User: The target is a DUF1488 domain-containing protein from the pseudomallei group: MSVMKISFPQDPPPEYCARDLVVAFPALVDGEYVQCAITAEALEDHFGAASLKEDDLLTAFDLHRGKIEHAARRMLDEIGGKPVLLHSGFFRFLYE

The starting binder is this antibody Fv: VH: QITLKESGPTLVKPTQTLTLTCTVSGFSLADYGVHWIRQPPGKALEWLGVIYSDGSTDYNAAFMSRLTITKDNSKNQVVLTMNNMDPVDTATYYCARLSAITIGFAYWGQGTLVTVSS VL: DIQMTQSPSSLSASVGDRVTITCKASQDFGGYLAWYQQKPGKAPKLLIYDASKRHTGVPDRFSGSGYGTDFTFTISSLQPEDIATYFCQQTKSYPGTFGQGTKLEIK

Structure prediction before any mutation:
Amino acid sequence: MSVMKISFPQDPPPEYCARDLVVAFPALVDGEYVQCAITAEALEDHFGAASLKEDDLLTAFDLHRGKIEHAARRMLDEIGGKPVLLHSGFFRFLYE
Amino acid sequence: QITLKESGPTLVKPTQTLTLTCTVSGFSLADYGVHWIRQPPGKALEWLGVIYSDGSTDYNAAFMSRLTITKDNSKNQVVLTMNNMDPVDTATYYCARLSAITIGFAYWGQGTLVTVSS
Amino acid sequence: DIQMTQSPSSLSASVGDRVTITCKASQDFGGYLAWYQQKPGKAPKLLIYDASKRHTGVPDRFSGSGYGTDFTFTISSLQPEDIATYFCQQTKSYPGTFGQGTKLEIK
């Protein structure tokens, strides 16, 4: 019987990737790193980012970190600890 | 621009203590940990340890008895101290930082060669 | 600990050749593998992360693939400036272990 232990370390902190238009943040799954990301569009659409500029995206992430990490945890559980991308469509249907 | 730069002595005698300083710019030591990695001439990279943003440390078990990493956030400095140096410790010493994007060492200092000989 | 073994240890090839380097892990660790280029007297430079993603500014001729234990790094058309030693690193276990390196020379 295997239950994944999931946590979200502060180091390294969230970083904006302009090429992929995401804010990247790490998770630890059973003590090992797994990359998570949330799209700029999701941050604007669902978490109140004022614009698609880096500072606004990181601010929205920080203000809603708990909700974003909760979503990432659910996705990590669902896909067995593989890398997670949280896009706008995920949040539209998450609890509905 | 994110930079890291190693400084310290280039020649150390056996049994002496090595002290190296990594000076960082373009990011805060309150946000990011800094790692130390060395490379003996012609050999593989060896991870030595890390000091995390919160000041806690992890060390490679092979070195932990003689290795200490400290930092001063206000000076942007991370300090490696390694006791009881031996000629086998001759290597280029690097400080490096991870990225949340890559979860790999995206940023390295130029390295400093430390030679241990009598 | 996860041990990383590279092959070959050295390689000589001509400009324009396709070059392949492999990295094998002692146990399955997934796909968190990085590839670095190190030129003589310089620090390593990150080329590939997550086994297959090119880091910013890395030319298209560099690619990677693999999952689990067997990983491949490819230079599709070797250029003179690619003379370097290439290292893999597993990045699943923090901070990871490095392969022993592959020295690449031009004929």

All structures and binding outcomes here are predictions, with no experimental measurements behind them.

The first variant is H:Tyr32Ile (H: and L: mark the binder's heavy and light chains, target residues have no prefix, and each chain is numbered sequentially). This CDR-H1 tyrosine lies against Pro12, Pro13 and Glu15 and hydrogen-bonds to Glu15. Does the replacement strengthen the binder's hold on the target?

Expert: No, predicted binding gets much weaker. Isoleucine keeps both prolines but misses Glu15, and H:Arg97 loses its salt bridge to that glutamate too. The combined loss around Glu15 may be the cause. The starting design remains the reference, the best so far and the basis for the next variant.

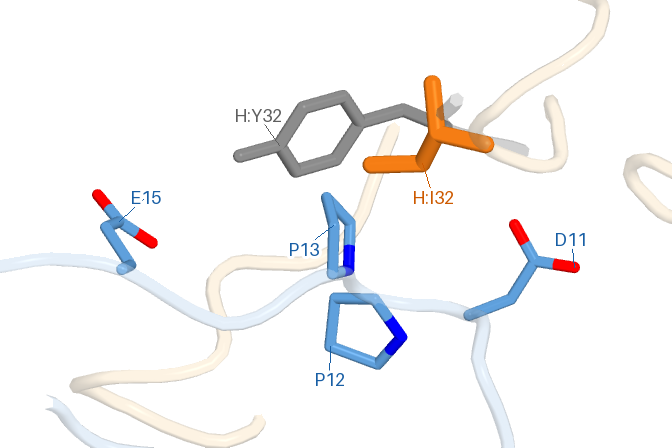
H:Tyr32Ile is shown with the old side chain gray, the new one orange, and target residues Asp11, Pro12, Pro13 and Glu15 blue. In every panel, a dashed line is a polar contact in that particular model; the text counts only contacts that most of the models share.

User: H:Ala100Tyr changes a CDR-H3 alanine that touches Pro12 and Glu15, its backbone hydrogen-bonded to Glu15. Does this reduce binding?

Expert: Yes, it is predicted to reduce it sharply. The variant cannot be placed reliably on the target, so its contacts are unknown. An aromatic ring probably needs more room than this spot offers.

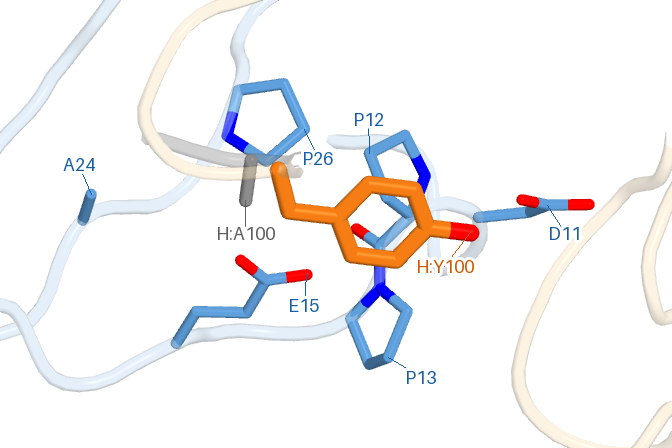
H:Ala100Tyr is overlaid on the reference pose near Pro12, Glu15, Ala24 and Pro26.

User: Take H:Tyr52Trp in CDR-H2 with H:Ile103Leu in CDR-H3. The tyrosine only grazes Asp11, and the isoleucine rests on Tyr33. Does the pair reduce affinity?

Expert: No, computed affinity increases, and this becomes the reference. H:Trp52 lies against Asp11, and H:Leu103 reaches Pro26 as well as Tyr33. H:Ala100 gains contact with Pro26 and a backbone hydrogen bond to Gln35. Meanwhile H:Tyr32 lets go of Pro12 and Glu15, so its own hydrogen bond appears dispensable. Closer packing by the broader ring and differently branched leucine may explain the gain, but neither can be credited alone.

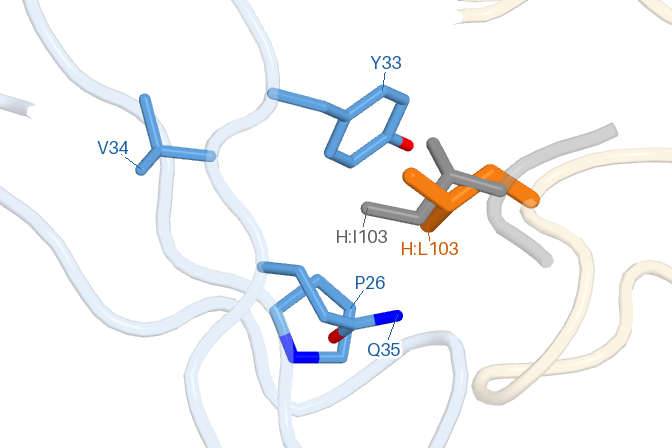
H:Ile103Leu appears with Pro26, Tyr33, Val34 and Gln35.

User: H:Ser99Arg replaces a CDR-H3 serine that hydrogen-bonds to Glu15. Would you expect it to help the binder engage the target?

Expert: No, it is expected to hinder engagement severely, and no dependable bound arrangement emerges. A positive charge looks attractive beside a glutamate, but arginine is probably too long for a space that suits a small hydroxyl.

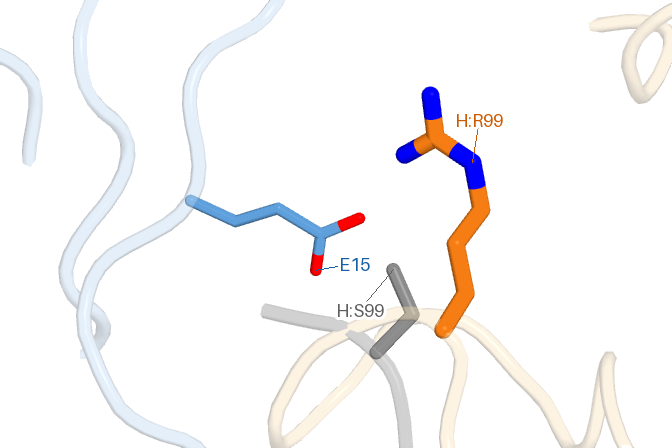
H:Ser99Arg is superimposed on the reference pose beside Glu15.

User: H:Ile101Val shortens a CDR-H3 residue that contacts Glu15 and Cys17 and makes a backbone hydrogen bond to Gln35. Classify the variant as affinity-enhancing, affinity-reducing or neutral.

Expert: Affinity-enhancing in the predictions, so it is the new reference. Valine keeps the same contacts. Elsewhere, L:Lys53 forms a salt bridge with Asp20 and L:Tyr94 settles against Tyr33, while H:Ser53 loses a hydrogen bond to Asp11. The smaller branched side chain may let the whole Fv seat more comfortably.

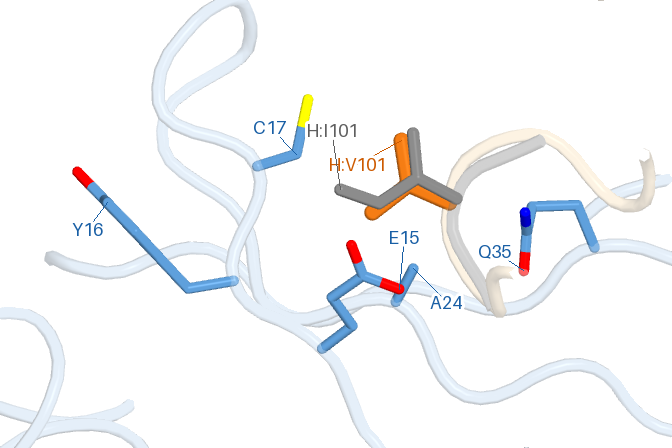
H:Ile101Val is drawn among Glu15, Tyr16, Cys17, Ala24 and Gln35.

User: L:Tyr94Trp enlarges the CDR-L3 ring that leans on Tyr33. Does it strengthen the binder's hold?

Expert: No, predicted binding stays roughly where it was, and the reference is unchanged. Tryptophan only brushes Tyr33, which suggests that close packing here is not critical.

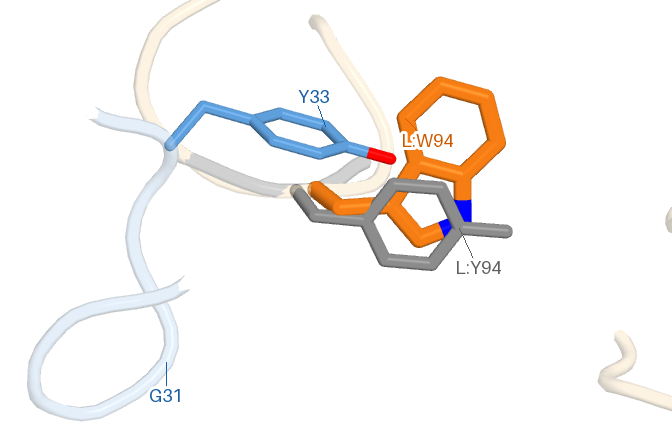
L:Tyr94Trp is shown beside Gly31 and Tyr33.

User: Consider H:Leu103Gln with L:Ser93Lys. The leucine sits against Pro26 and Tyr33, and the serine, in CDR-L3, hydrogen-bonds to Glu32. Do these replacements reduce binding?

Expert: Yes, modelled binding falls greatly. Glutamine touches and hydrogen-bonds to Tyr33, but both it and H:Ala100 are out of contact with Pro26. Lysine rests against Glu32 without the serine's hydrogen bond. Putting a polar amide on a nonpolar patch is a plausible cost, though either replacement could be responsible.

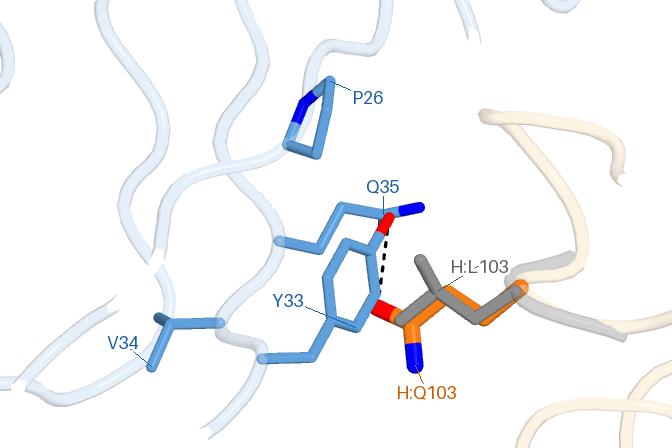
H:Leu103Gln appears with Pro26, Tyr33, Val34 and Gln35.

User: H:Ala30Thr alters a CDR-H1 residue with no consistent target contact. Does it reduce affinity?

Expert: No, predicted affinity seems steady. Threonine makes no lasting contact either, probably because the position lies too far from the target. The reference keeps alanine.

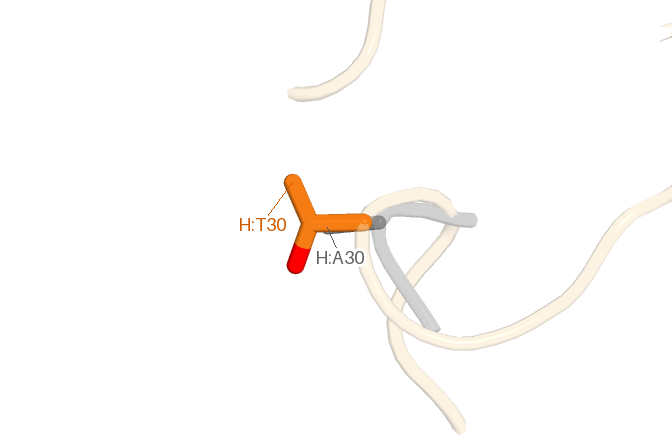
H:Ala30Thr is shown with no target residue near enough to draw.

User: Now take H:Gly33Tyr with H:Ala100Tyr. The CDR-H1 glycine's backbone hydrogen-bonds to Asp11. The alanine touches Pro12 and Pro26, with backbone hydrogen bonds to Glu15 and Gln35. Would you expect the pair to help engagement?

Expert: No, the prediction is that it hinders engagement badly, leaving no trustworthy picture of the complex. Both rings land where the binder's backbone approaches the target, so crowding is likely. H:Ala100Tyr is already damaging alone, which leaves the effect of H:Gly33Tyr uncertain.

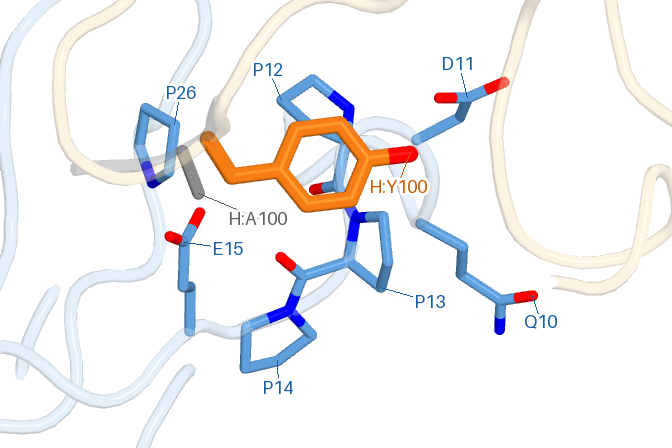
H:Ala100Tyr is laid onto the reference pose near Asp11, Pro12, Pro13, Glu15 and Pro26.

User: Another variant combines H:Tyr32Asp with H:Ala100Tyr. The tyrosine now touches only Pro13, while the alanine meets Pro12, Pro26, Glu15 and Gln35. Is it affinity-enhancing, affinity-reducing or neutral?

Expert: Strongly affinity-reducing, as computed, with the binding geometry unresolved. Bulk replacing H:Ala100 may be enough to explain this. Aspartate also brings negative charge toward Asp11 and Glu15, but its share cannot be separated.

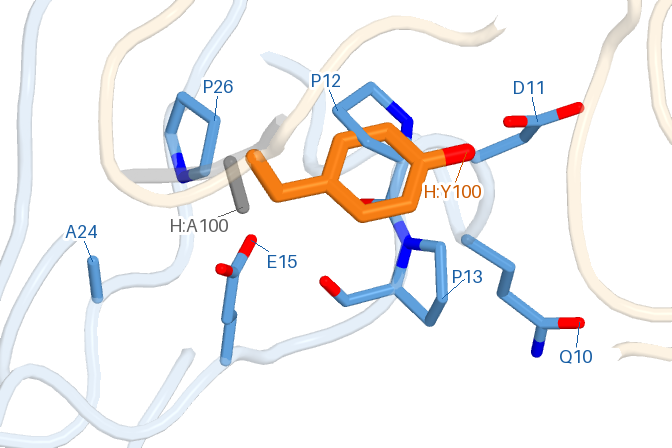
H:Ala100Tyr is overlaid on the reference pose beside Asp11, Pro12, Glu15, Ala24 and Pro26.

User: L:Pro95His swaps a CDR-L3 proline that has no stable contact with the target. Does it strengthen the binder's hold?

Expert: Yes, it strengthens predicted binding, and the variant becomes the reference. Histidine also stays off the target, yet H:Ser53 regains its hydrogen bond to Asp11 and H:Leu98 now meets Tyr33. Direct contacts do not explain the gain. Removing proline's backbone constraint may let neighbouring loops adjust.

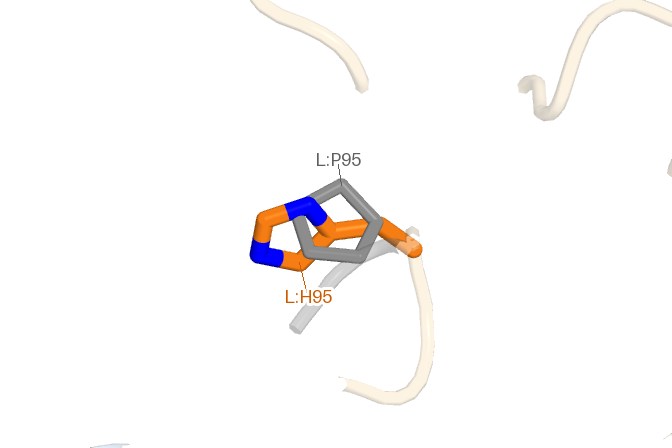
L:Pro95His is shown with no target residue within drawing range.

User: Next is H:Ala100Trp with L:Tyr32Ser. The alanine still lies against Pro12 and Pro26 and bonds to Glu15 and Gln35. The tyrosine, in CDR-L1, hydrogen-bonds to the backbone of Gln35. Does the pair reduce binding?

Expert: Yes, predicted binding drops steeply, and the contacts cannot be assigned with confidence. Tryptophan probably overfills the alanine's space, as tyrosine seems to. Serine may also be too short to reach Gln35, though neither effect is isolated.

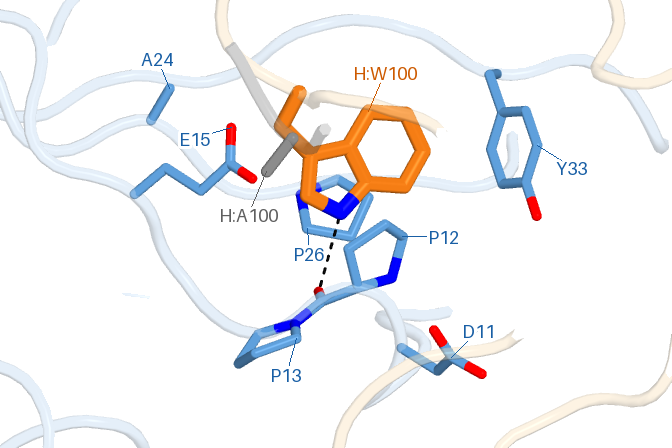
H:Ala100Trp is drawn with Pro12, Glu15, Ala24, Pro26 and Tyr33.

User: L:Ser93Trp replaces a serine that, in this reference, just skims Tyr33. Does it reduce affinity?

Expert: Yes, computed affinity decreases a great deal. Tryptophan lies against Glu32 and H:Ser53 presses on Asp11, but H:Leu98 loses Pro12. The large ring may shift how the binder sits, although these modest contact changes do not fully explain so large a drop.

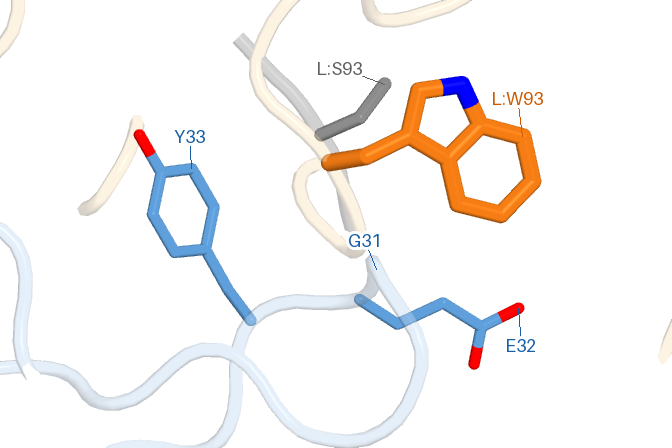
L:Ser93Trp appears beside Gly31, Glu32 and Tyr33.

User: H:Val101Thr puts a hydroxyl where valine contacts Glu15 and Cys17, with its backbone bonded to Gln35. Would you expect that to help engagement?

Expert: No, it is expected to hinder it. Threonine keeps Cys17 and Gln35 but trades packing against Glu15 for side-chain and backbone hydrogen bonds to it. Again H:Ser53 gains packing on Asp11 and H:Leu98 loses Pro12. Valine and threonine are similar in shape, so the new bonds may fail to repay the cost of stripping water from the hydroxyl.

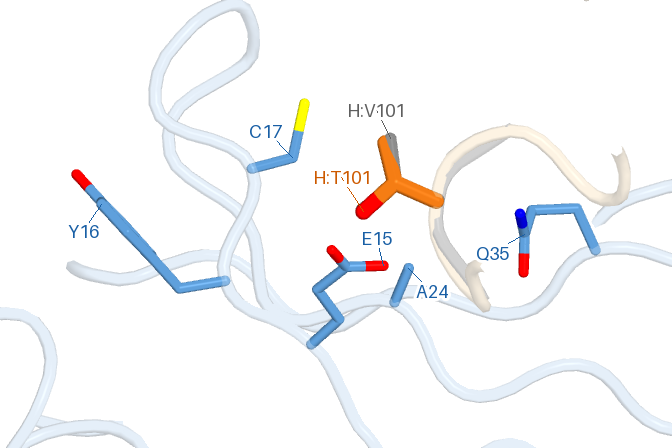
H:Val101Thr is shown among Glu15, Tyr16, Cys17, Ala24 and Gln35.

User: L:Ser93Tyr changes the serine lightly touching Tyr33. Classify it as affinity-enhancing, affinity-reducing or neutral.

Expert: Affinity-reducing by prediction, though less so than tryptophan. Tyrosine both touches and hydrogen-bonds to Glu32, with the same shifts at H:Ser53 and H:Leu98. Bulk seems unwelcome here, and the hydrogen bond perhaps offsets part of its cost.

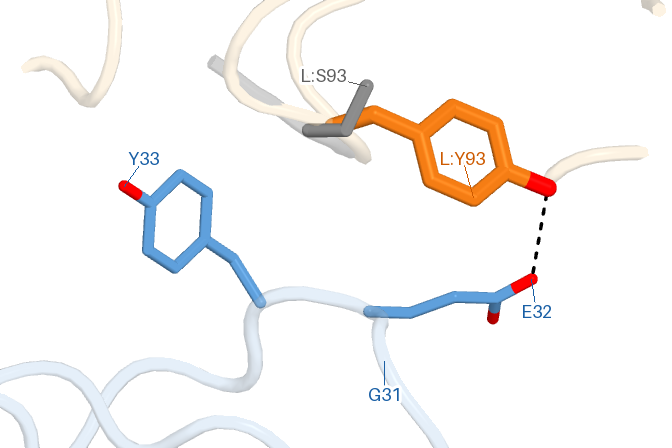
L:Ser93Tyr is drawn next to Gly31, Glu32 and Tyr33.

User: Consider H:Tyr32Ser with H:Val101Ile. The tyrosine rests on Pro13, and the valine contacts Glu15, Cys17 and Gln35. Does the pair strengthen the binder's hold?

Expert: No, modelled binding gets weaker. Both new residues keep those partners, and Glu15 gains packing from H:Ala100 and a hydrogen bond from H:Tyr107. However, H:Ala100 loses Pro26, and the salt bridge between L:Lys53 and Asp20 disappears. That fits the earlier preference for valine, though losing the tyrosine ring may contribute.

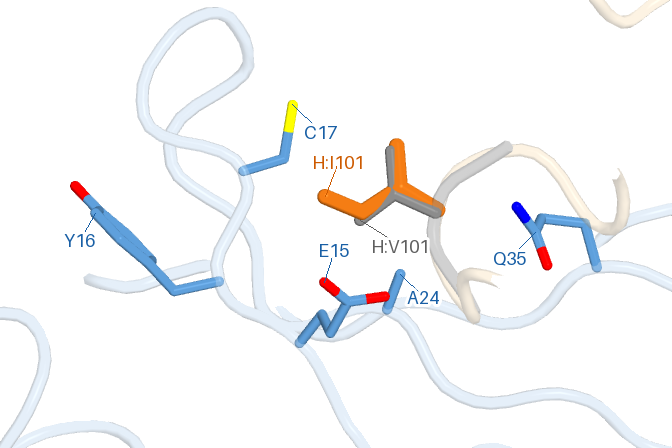
H:Val101Ile appears with Glu15, Tyr16, Cys17, Ala24 and Gln35.

User: Which design is best overall?

Expert: The reference carrying H:Tyr52Trp, H:Ile101Val, H:Ile103Leu and L:Pro95His. It is predicted to bind far better than the start, with a confidently modelled interface. Its sequence is: VH: QITLKESGPTLVKPTQTLTLTCTVSGFSLADYGVHWIRQPPGKALEWLGVIWSDGSTDYNAAFMSRLTITKDNSKNQVVLTMNNMDPVDTATYYCARLSAVTLGFAYWGQGTLVTVSS VL: DIQMTQSPSSLSASVGDRVTITCKASQDFGGYLAWYQQKPGKAPKLLIYDASKRHTGVPDRFSGSGYGTDFTFTISSLQPEDIATYFCQQTKSYHGTFGQGTKLEIK

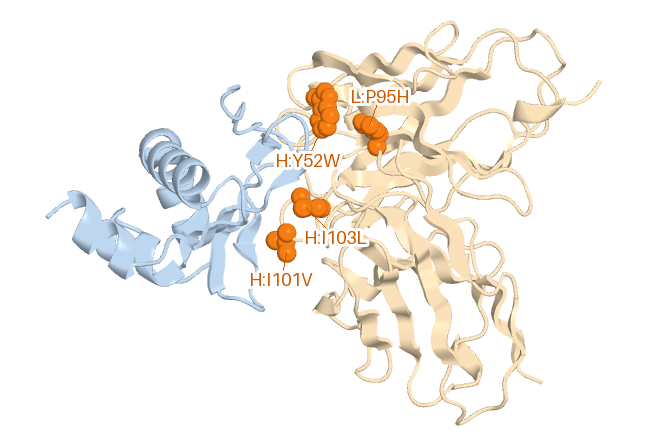
The whole final complex shows the target in pale blue, the binder in pale orange, and side chains that differ from the start as orange spheres.

User: What does this target want from a binder?

Expert: The predictions favor a compact CDR-H3 that fits closely. H:Ser99 offers Glu15 a small hydroxyl, while tiny H:Ala100 meets Pro12 and Pro26 and hydrogen-bonds through its backbone to Glu15 and Gln35. Short, nonpolar H:Val101 suits the surface at Glu15 and Cys17, and H:Leu98 and H:Leu103 together cover Pro12, Pro26 and Tyr33.

Around that core, the favored design keeps aromatic H:Tyr32 on Pro13 and holds Asp11 with H:Gly33, H:Trp52 and H:Ser53. In the light chain, L:Tyr32 bonds to Gln35, L:Lys53 pairs with Asp20 despite nearby Arg19, and L:Lys92 engages Glu32 and Tyr33. L:Tyr94 tolerates tryptophan, and L:His95 seems to help indirectly.

The predictions argue against bulky replacements for H:Ser99, H:Ala100 or L:Ser93, isoleucine in place of H:Tyr32, and polar replacements for H:Val101 or, less certainly, H:Leu103. On this surface they generally favor a side chain that fits over one that adds a hydrogen bond or a charge.